# Mutating a minibinder against a Pseudomonas HIT domain-containing protein

The target is a HIT domain-containing protein from Pseudomonas: MDELRVFSNTHWIVTHRRDSRYNGYLVISSEETASGLSDLSDEAMSTLGLVMKTSERLLAKVYSPYKVMFYKLGFSPGFNAHFHVAPVSEDLLAEISKHPGYSDNPDGNDAIVFLSREYCERPLTAGEAEKQLSTVHLLRASL

The starting design is an 81-residue minibinder: MDLNLLRFEEEDGLVQAALYEDDEGWKLAVVFSPKNPKTGKIMYEVASAITVPLPEPPKTEAEFRAAAEAGKAEILEKLAQ

Here is the predicted structure of the unmutated complex.
């Protein structure tokens, strides 16, 4: 886990998603064991905005994306509250629009599902893991 | 002078390089993202990367650039195989 950490503060850890082949797919995770936002301490919540802002600035700097997308799902029990953060490029949207299983005019929902299905949800190969580690170091250096 | 991060664009794409040290020594993470020749747009999704061990950190931007270029060349050599 420390291997994939990009940055952190007292309350939040930002990591690259372990099973993601998509560069810059980050996860903002709470240090507290609560799963819902309303159960987090006021202190943790007071710093979240700056963590999100730093995450977006970082991804914008490194990738010049069309948008930086944030979303929270949190259906799995036993996980701390966390957010997904990903740089959505025009090339990604073009890839989605050309894929026969997806809309030819993709929106954010399409991007969420496409990234999960096509770039995640399997173990990385050794080469993919090397690329991910390089990406983490690039992100750390870019802060 | 920021000798930890180097970013430069060449005719065929963007090179981004990050210097770091781990328990094995100094390393350079080199990431190459090709440019679409028709649009000029950097294609971050098809980026390739390599980790280059270094006996010591580069002392100048010129040394850093040379190390990053060597990493790019190695990436391109592997892709041609």
């Amino acid at each position: 886990m420390d291997e994939l950490r990009v940055f952190s503060n007292t309350h939040w850890i930002v990591t690259h998603r372990r099973d993601s082949r998509y560069n810059g797919y980050l996860v903002i995770s709470s240090e507290e064991t609560a799963s819902g936002l309303s159960d987090l301490s006021d202190e943790a919540m007071s710093t979240l905005g700056l963590v999100m802002k730093t995450s977006e600035r970082l991804l914008a700097k490194v990738y010049s994306p069309y948008k930086v997308m944030f979303y929270k799902l949190g259906f799995s029990p036993g996980f701390n509250a966390h957010f997904h953060v990903a740089p959505v490029s025009e090339d990604l949207l073009a890839e989605i629009s050309k894929h026969p299983g997806y809309s030819d005019n993709p929106d954010g929902n399409d991007a969420i599902v496409f990234l999960s299905r096509e770039y995640c949800e399997r173990p990385l190969t050794a080469g993919e893991a090397e690329k991910q580690l390089s990406t983490v170091h690039l992100l750390r250096a870019s802060l | 002078m920021d000798l930890n991060l180097l970013r430069f664009e060449e005719e065929d794409g963007l090179v981004q390089a990050a210097l770091y040290e781990d328990d094995e020594g100094w390393k350079l993470a080199v990431v190459f993202s090709p440019k679409n020749p028709k649009t000029g747009k950097i294609m971050y999704e098809v980026a390739s990367a390599i980790t280059v061990p270094l006996p010591e950190p580069p002392k100048t931007e010129a040394e850093f650039r040379a190390a990053a270029e060597a990493g790019k060349a190695e990436i391109l050599e592997k892709l041609a195989q």

Every structure and binding outcome here is computed, not measured.

The site has two parts. The binder's strands lie against a target helix that carries Glu130, Lys131, Ser134, His137, Leu138, Ala141 and Ser142. A binder loop carrying Lys41, Tyr44 and Glu45 reaches a second patch, formed by the target's Tyr22, Tyr63 and Ser89 through Leu92. Each mutant is compared with the template, meaning the best design so far.

## Thr51 to Tyr

Is Thr51 to Tyr a predicted gain, loss or wash? A large loss. On the binder's fourth strand, Thr51 hydrogen-bonds to target Ser134 and, through its backbone, to target Glu130. The mutant cannot be placed reliably on the target, so it is only a guess that the rigid ring does not fit. Thr51 stays.

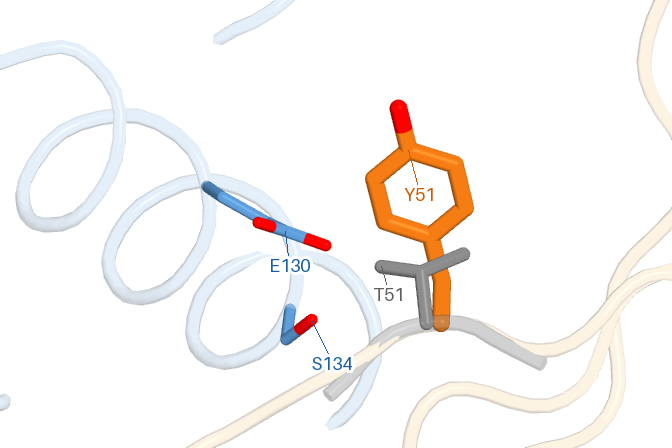
Thr51 to Tyr, with the old side chain in gray, the new one in orange and target Glu130 and Ser134 in blue. The close-ups each come from a single predicted structure, whose polar contacts are dashed; the text counts only contacts that most of the models share.

## Ala29 to Ser

How is predicted binding affected by Ala29 to Ser? Very negatively. Ala29, on the third strand, rests against target Ser134, and serine does the same, so the contacts do not explain the drop. Possibly the hydroxyl gives up water without finding a partner. The template keeps alanine.

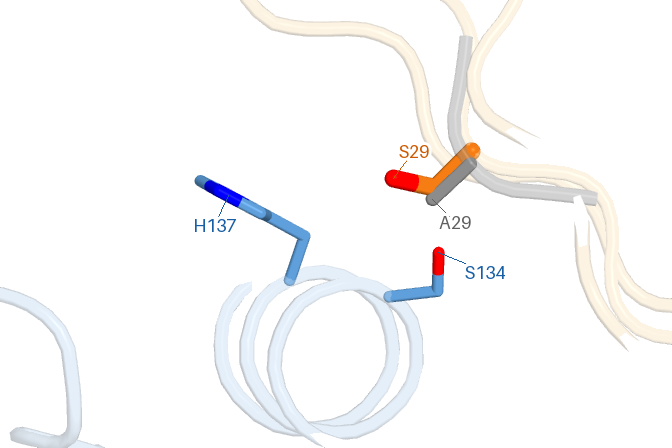
Ala29 to Ser, beside target Ser134 and His137.

## Ala18 to Val

Does Ala18 to Val make this a weaker binder? Yes, it is predicted to be weaker. Ala18, on the second strand, only grazes target His137, Leu138 and Ala141, whereas valine presses against them. More contact need not help: the branched side chain may crowd the helix. The mutation is dropped.

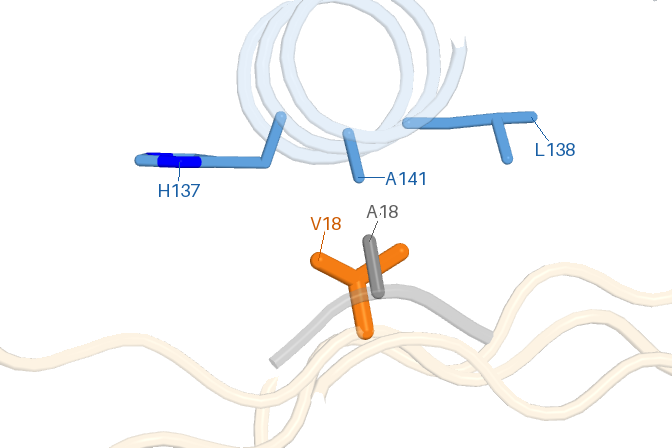
Ala18 to Val, facing target His137, Leu138 and Ala141.

## Ala18 to Ser

Which better describes the Ala18 to Ser mutant, stronger than the template or weaker? Much weaker, by prediction. Alanine's light touch on the helix gives way to a model with no dependable binding arrangement. Since both valine and serine fare worse, the position seems to need something small and nonpolar, and alanine remains.

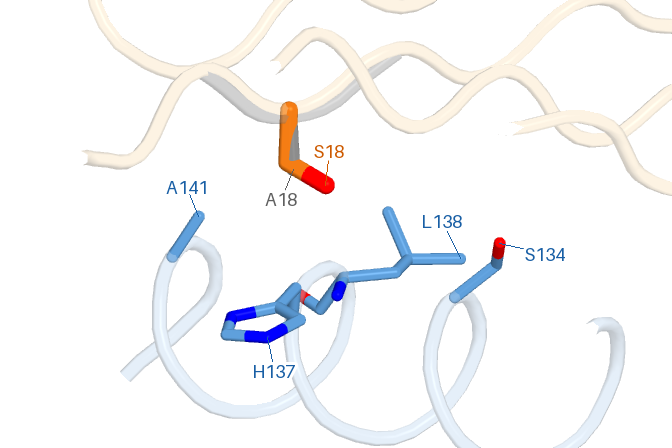
Ala18 to Ser, laid onto the earlier design's pose, with target Ser134, His137, Leu138 and Ala141.

## Tyr20 to Met

What happens to binding if we go with Tyr20 to Met? It is predicted to get far weaker. Tyr20, on the second strand, lies against target His137, while the methionine mutant finds no convincing position on the target. A flexible chain may be a poor substitute for a flat ring against histidine. Tyrosine is kept.

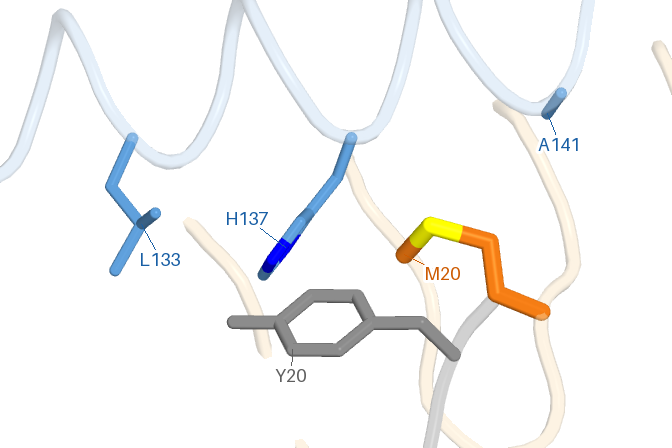
Tyr20 to Met, near target Leu133, His137 and Ala141.

## Tyr20 to Ser

A quick check on Tyr20 to Ser: gain, loss or wash? A heavy predicted loss. Serine retains a hydroxyl but lacks the ring that meets target His137, and the mutant's placement is too uncertain to read contacts from. It is probably too short to cover that surface. The template is unchanged.

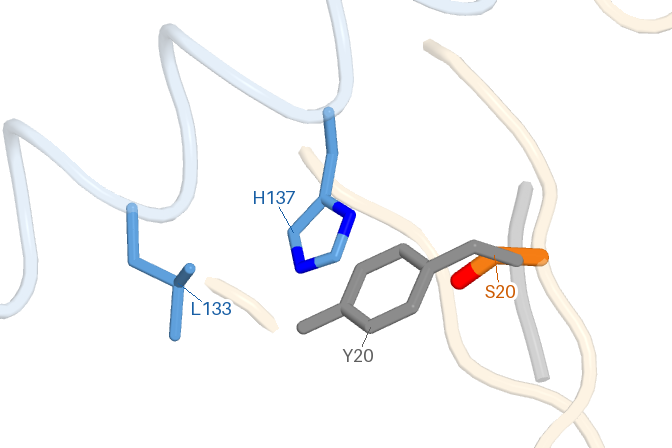
Tyr20 to Ser, with target Leu133 and His137.

## Val31 to Ile

How does Val31 to Ile affect modelled binding? Positively. Val31, on the third strand, touches target Leu138. Isoleucine keeps that contact and also reaches target Ser134, while binder Ala18 settles against target His137. The extra carbon plausibly fills a gap, and the side chain keeps the branching that suits a strand. This mutant becomes the template.

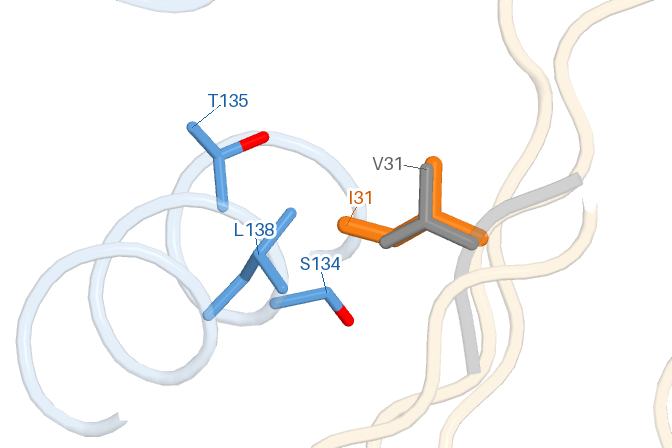
Val31 to Ile, opposite target Ser134, Thr135 and Leu138.

## Tyr20 to Asn

Does Tyr20 to Asn weaken the binder? Yes, greatly, according to the prediction. Like tyrosine, asparagine touches target His137, and it adds a hydrogen bond to that residue's backbone. Binder Gln16 and Thr51 gain hydrogen bonds too, and binder Ala18 shifts from target His137 to Leu138. These additions apparently cannot replace the broad aromatic face, so Tyr20 stays.

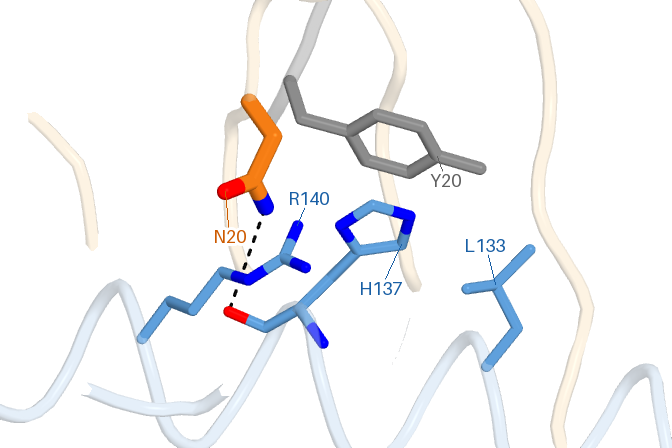
Tyr20 to Asn, alongside target Leu133, His137 and Arg140.

## Leu5 to Ser

Is the Leu5 to Ser mutant stronger or weaker than the template? Neither; it is expected to bind about equally. Leu5, on the first strand, meets target Ala141 and Ser142, and serine keeps only Ala141. Elsewhere, binder Arg7 and Gln16 gain hydrogen bonds to the backbone of target Lys61 and Val62, respectively. Either these compensate or leucine contributes little. The template retains Leu5.

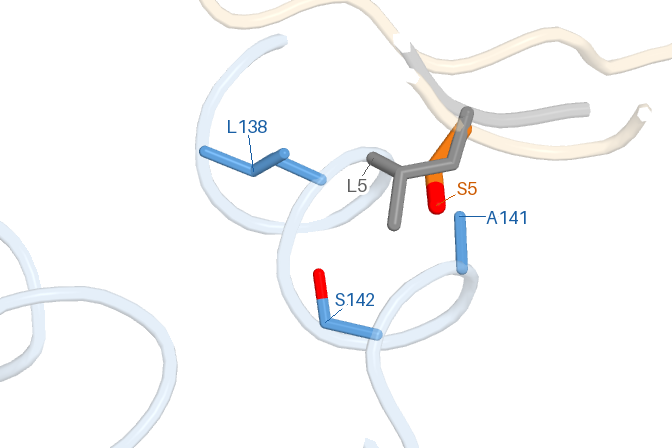
Leu5 to Ser, next to target Leu138, Ala141 and Ser142.

## Glu45 to Ile

What happens to binding with Glu45 to Ile? It is predicted to improve. In the binder's loop, Glu45 touches target Tyr22 and hydrogen-bonds to target Ser89, but its negative charge sits close to that of target Asp91. Isoleucine nestles among the target's Tyr22, Asp91, Leu92 and Tyr119. The backbones of binder Tyr44 and Ile45 now hydrogen-bond to Asp91, and binder Gln16 bonds to the backbone of target Val62.

Relief of repulsion and better nonpolar packing probably outweigh the lost bond to Ser89, though this mutant cannot separate the two. Ile45 joins Ile31 in the template.

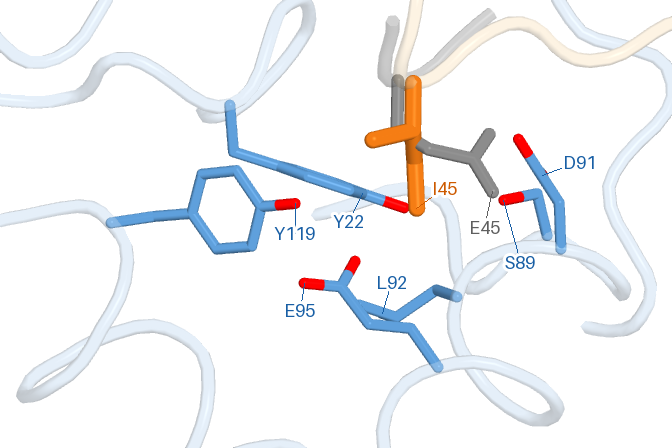
Glu45 to Ile, among target Tyr22, Ser89, Asp91, Leu92 and Tyr119.

## Ile45 to Trp

Does Ile45 to Trp come out as a gain, a loss or a wash? A large computed loss. Tryptophan still touches target Tyr22 and Asp91, but loses Leu92 and Tyr119. The loop's backbone bonds to Asp91 disappear, as does the bond from binder Gln16 to target Val62. The bulky ring likely pushes the loop out of place, so hydrophobicity alone seems insufficient. Ile45 stays.

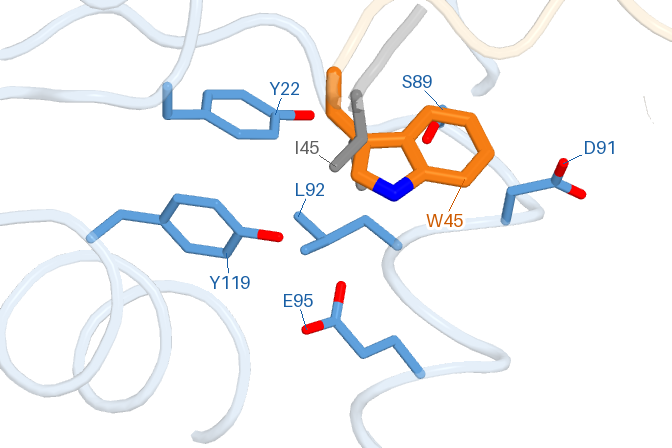
Ile45 to Trp, with target Tyr22, Asp91, Leu92 and Tyr119.

## Ala49 to Leu

How is predicted binding affected by Ala49 to Leu? It suffers badly. Ala49, on the fourth strand, sits against target Lys131. Leucine extends to target Ser134 as well, but binder Ile31 loses its own contact with that serine. Although binder Ala18 and Thr51 gain contacts, the larger side chain may disturb the close fit of sheet against helix. Alanine is retained.

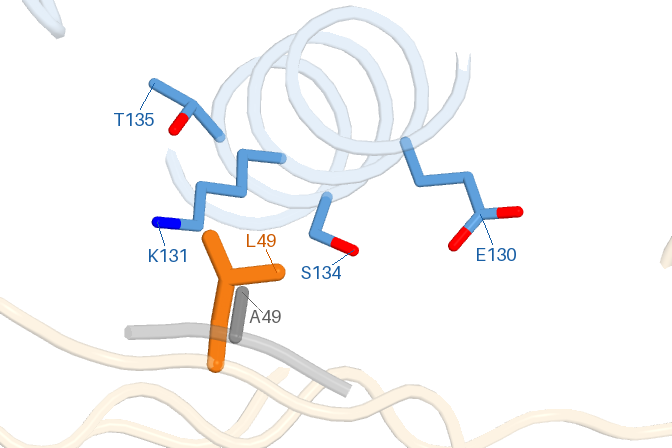
Ala49 to Leu, facing target Glu130, Lys131, Ser134 and Thr135.

## Thr51 to Arg

Does Thr51 to Arg make a weaker binder? No, predicted binding is essentially unchanged. In the current template, Thr51 hydrogen-bonds to target Glu130. Arginine forms a salt bridge and a backbone hydrogen bond with that glutamate and lies along target Leu133. Its flexibility may let it fit where tyrosine does not, while the cost of ordering a long chain may cancel the new attraction. Thr51 remains.

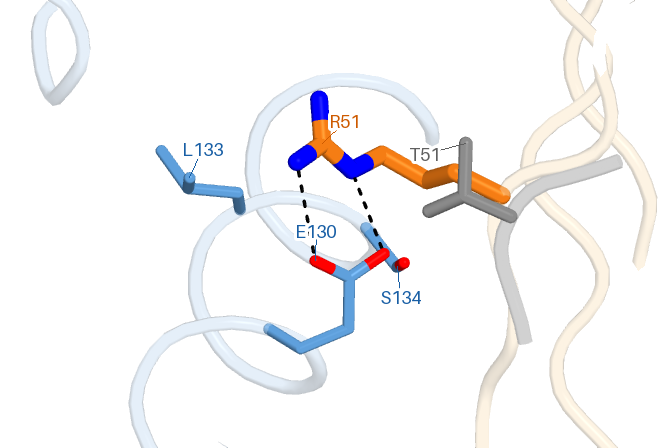
Thr51 to Arg, beside target Glu130, Leu133 and Ser134.

## Lys41 to Arg

Which describes Lys41 to Arg better, stronger or weaker? Neither; it is modelled as binding equivalently. The loop's Lys41 forms a salt bridge with target Glu90. Arginine stays in contact without the bridge, and binder Ile45 loses touch with target Tyr119. This suggests that the bridge is not a major anchor. The template keeps lysine.

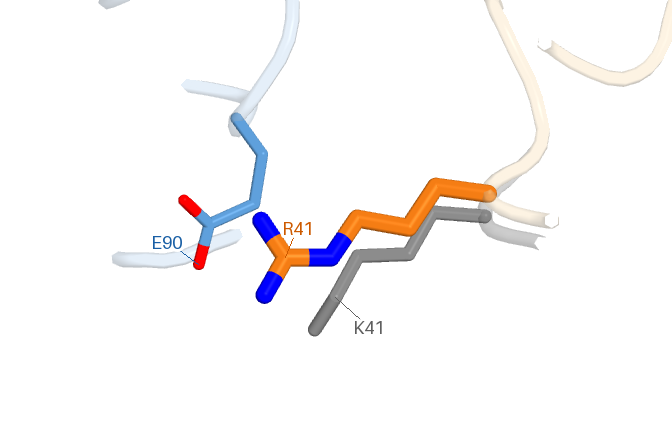
Lys41 to Arg, near target Glu90.

## Pro55 to Asp

What happens if we go with Pro55 to Asp? Very little; predicted binding is roughly the same. Neither residue makes lasting contact with the target from this binder loop, which probably explains why the added charge goes unnoticed. The mutation is not carried forward.

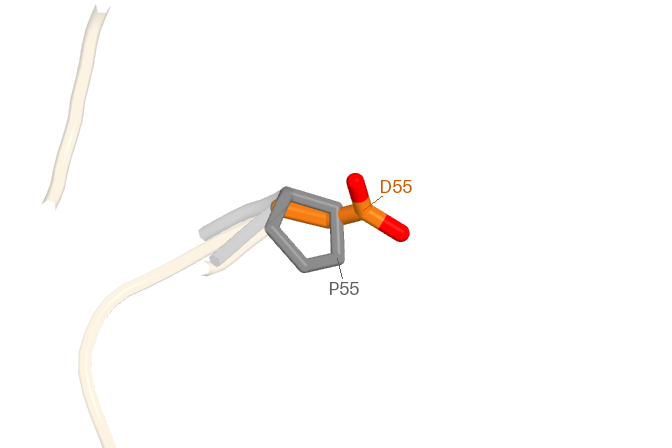
Pro55 to Asp, with no target residue close enough to be drawn.

## Tyr20 to Leu

Gain, loss or wash for Tyr20 to Leu? A large predicted loss. Leucine touches target His137, as tyrosine does. Meanwhile binder Ile45 trades target Tyr119 for Glu95, and binder Thr51 gains a bond to target Ser134. These shifts do not clearly account for the drop. Taken with methionine, serine and asparagine, the result suggests that tyrosine's shape matters more than polarity or hydrophobicity alone. Tyr20 stays.

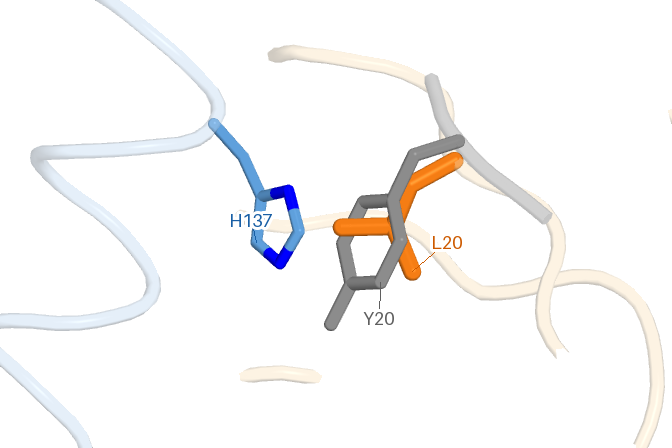
Tyr20 to Leu, against target His137.

## The design with Val31 to Ile and Glu45 to Ile

The best design carries these two mutations and is predicted to bind far better than the start: MDLNLLRFEEEDGLVQAALYEDDEGWKLAVIFSPKNPKTGKIMYIVASAITVPLPEPPKTEAEFRAAAEAGKAEILEKLAQ

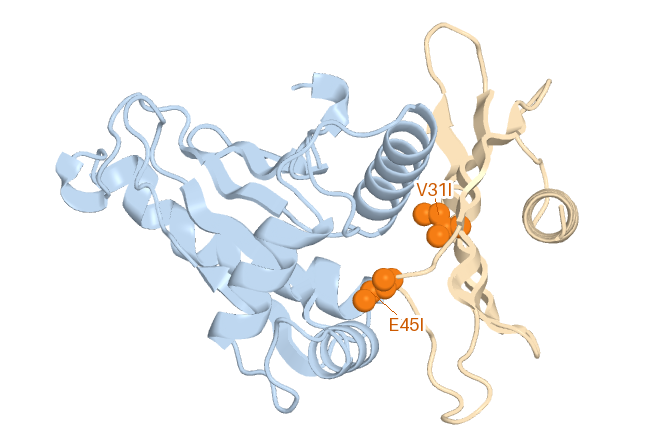
The whole final complex, with the target in pale blue, the binder in pale orange and the Ile31 and Ile45 side chains as orange spheres.

## What this target wants from a binder

Along the target helix, the predictions favor a closely fitted sheet, with binder Tyr20 against target His137 and binder Ile31 against target Ser134 and Leu138. They favor alanine at binder positions 18, 29 and 49. Avoid serine at 18 or 29, extra bulk at 18 or 49, and removal of the ring at 20.

At the second patch, they favor a medium-sized hydrophobic residue, isoleucine, at binder position 45. It lies against target Tyr22, Leu92 and Tyr119 while the loop's backbone bonds to target Asp91. Avoid a negative charge or a ring as large as tryptophan's there.

Binder Arg7 and Gln16 hydrogen-bond to the backbone of target Val62, but their importance is untested. Binder positions 5, 41 and 55 tolerate the mutations tried, and position 51 accepts threonine or arginine but not tyrosine. Across the site, the predictions reward side chains that fit the available space more reliably than those that simply add contacts.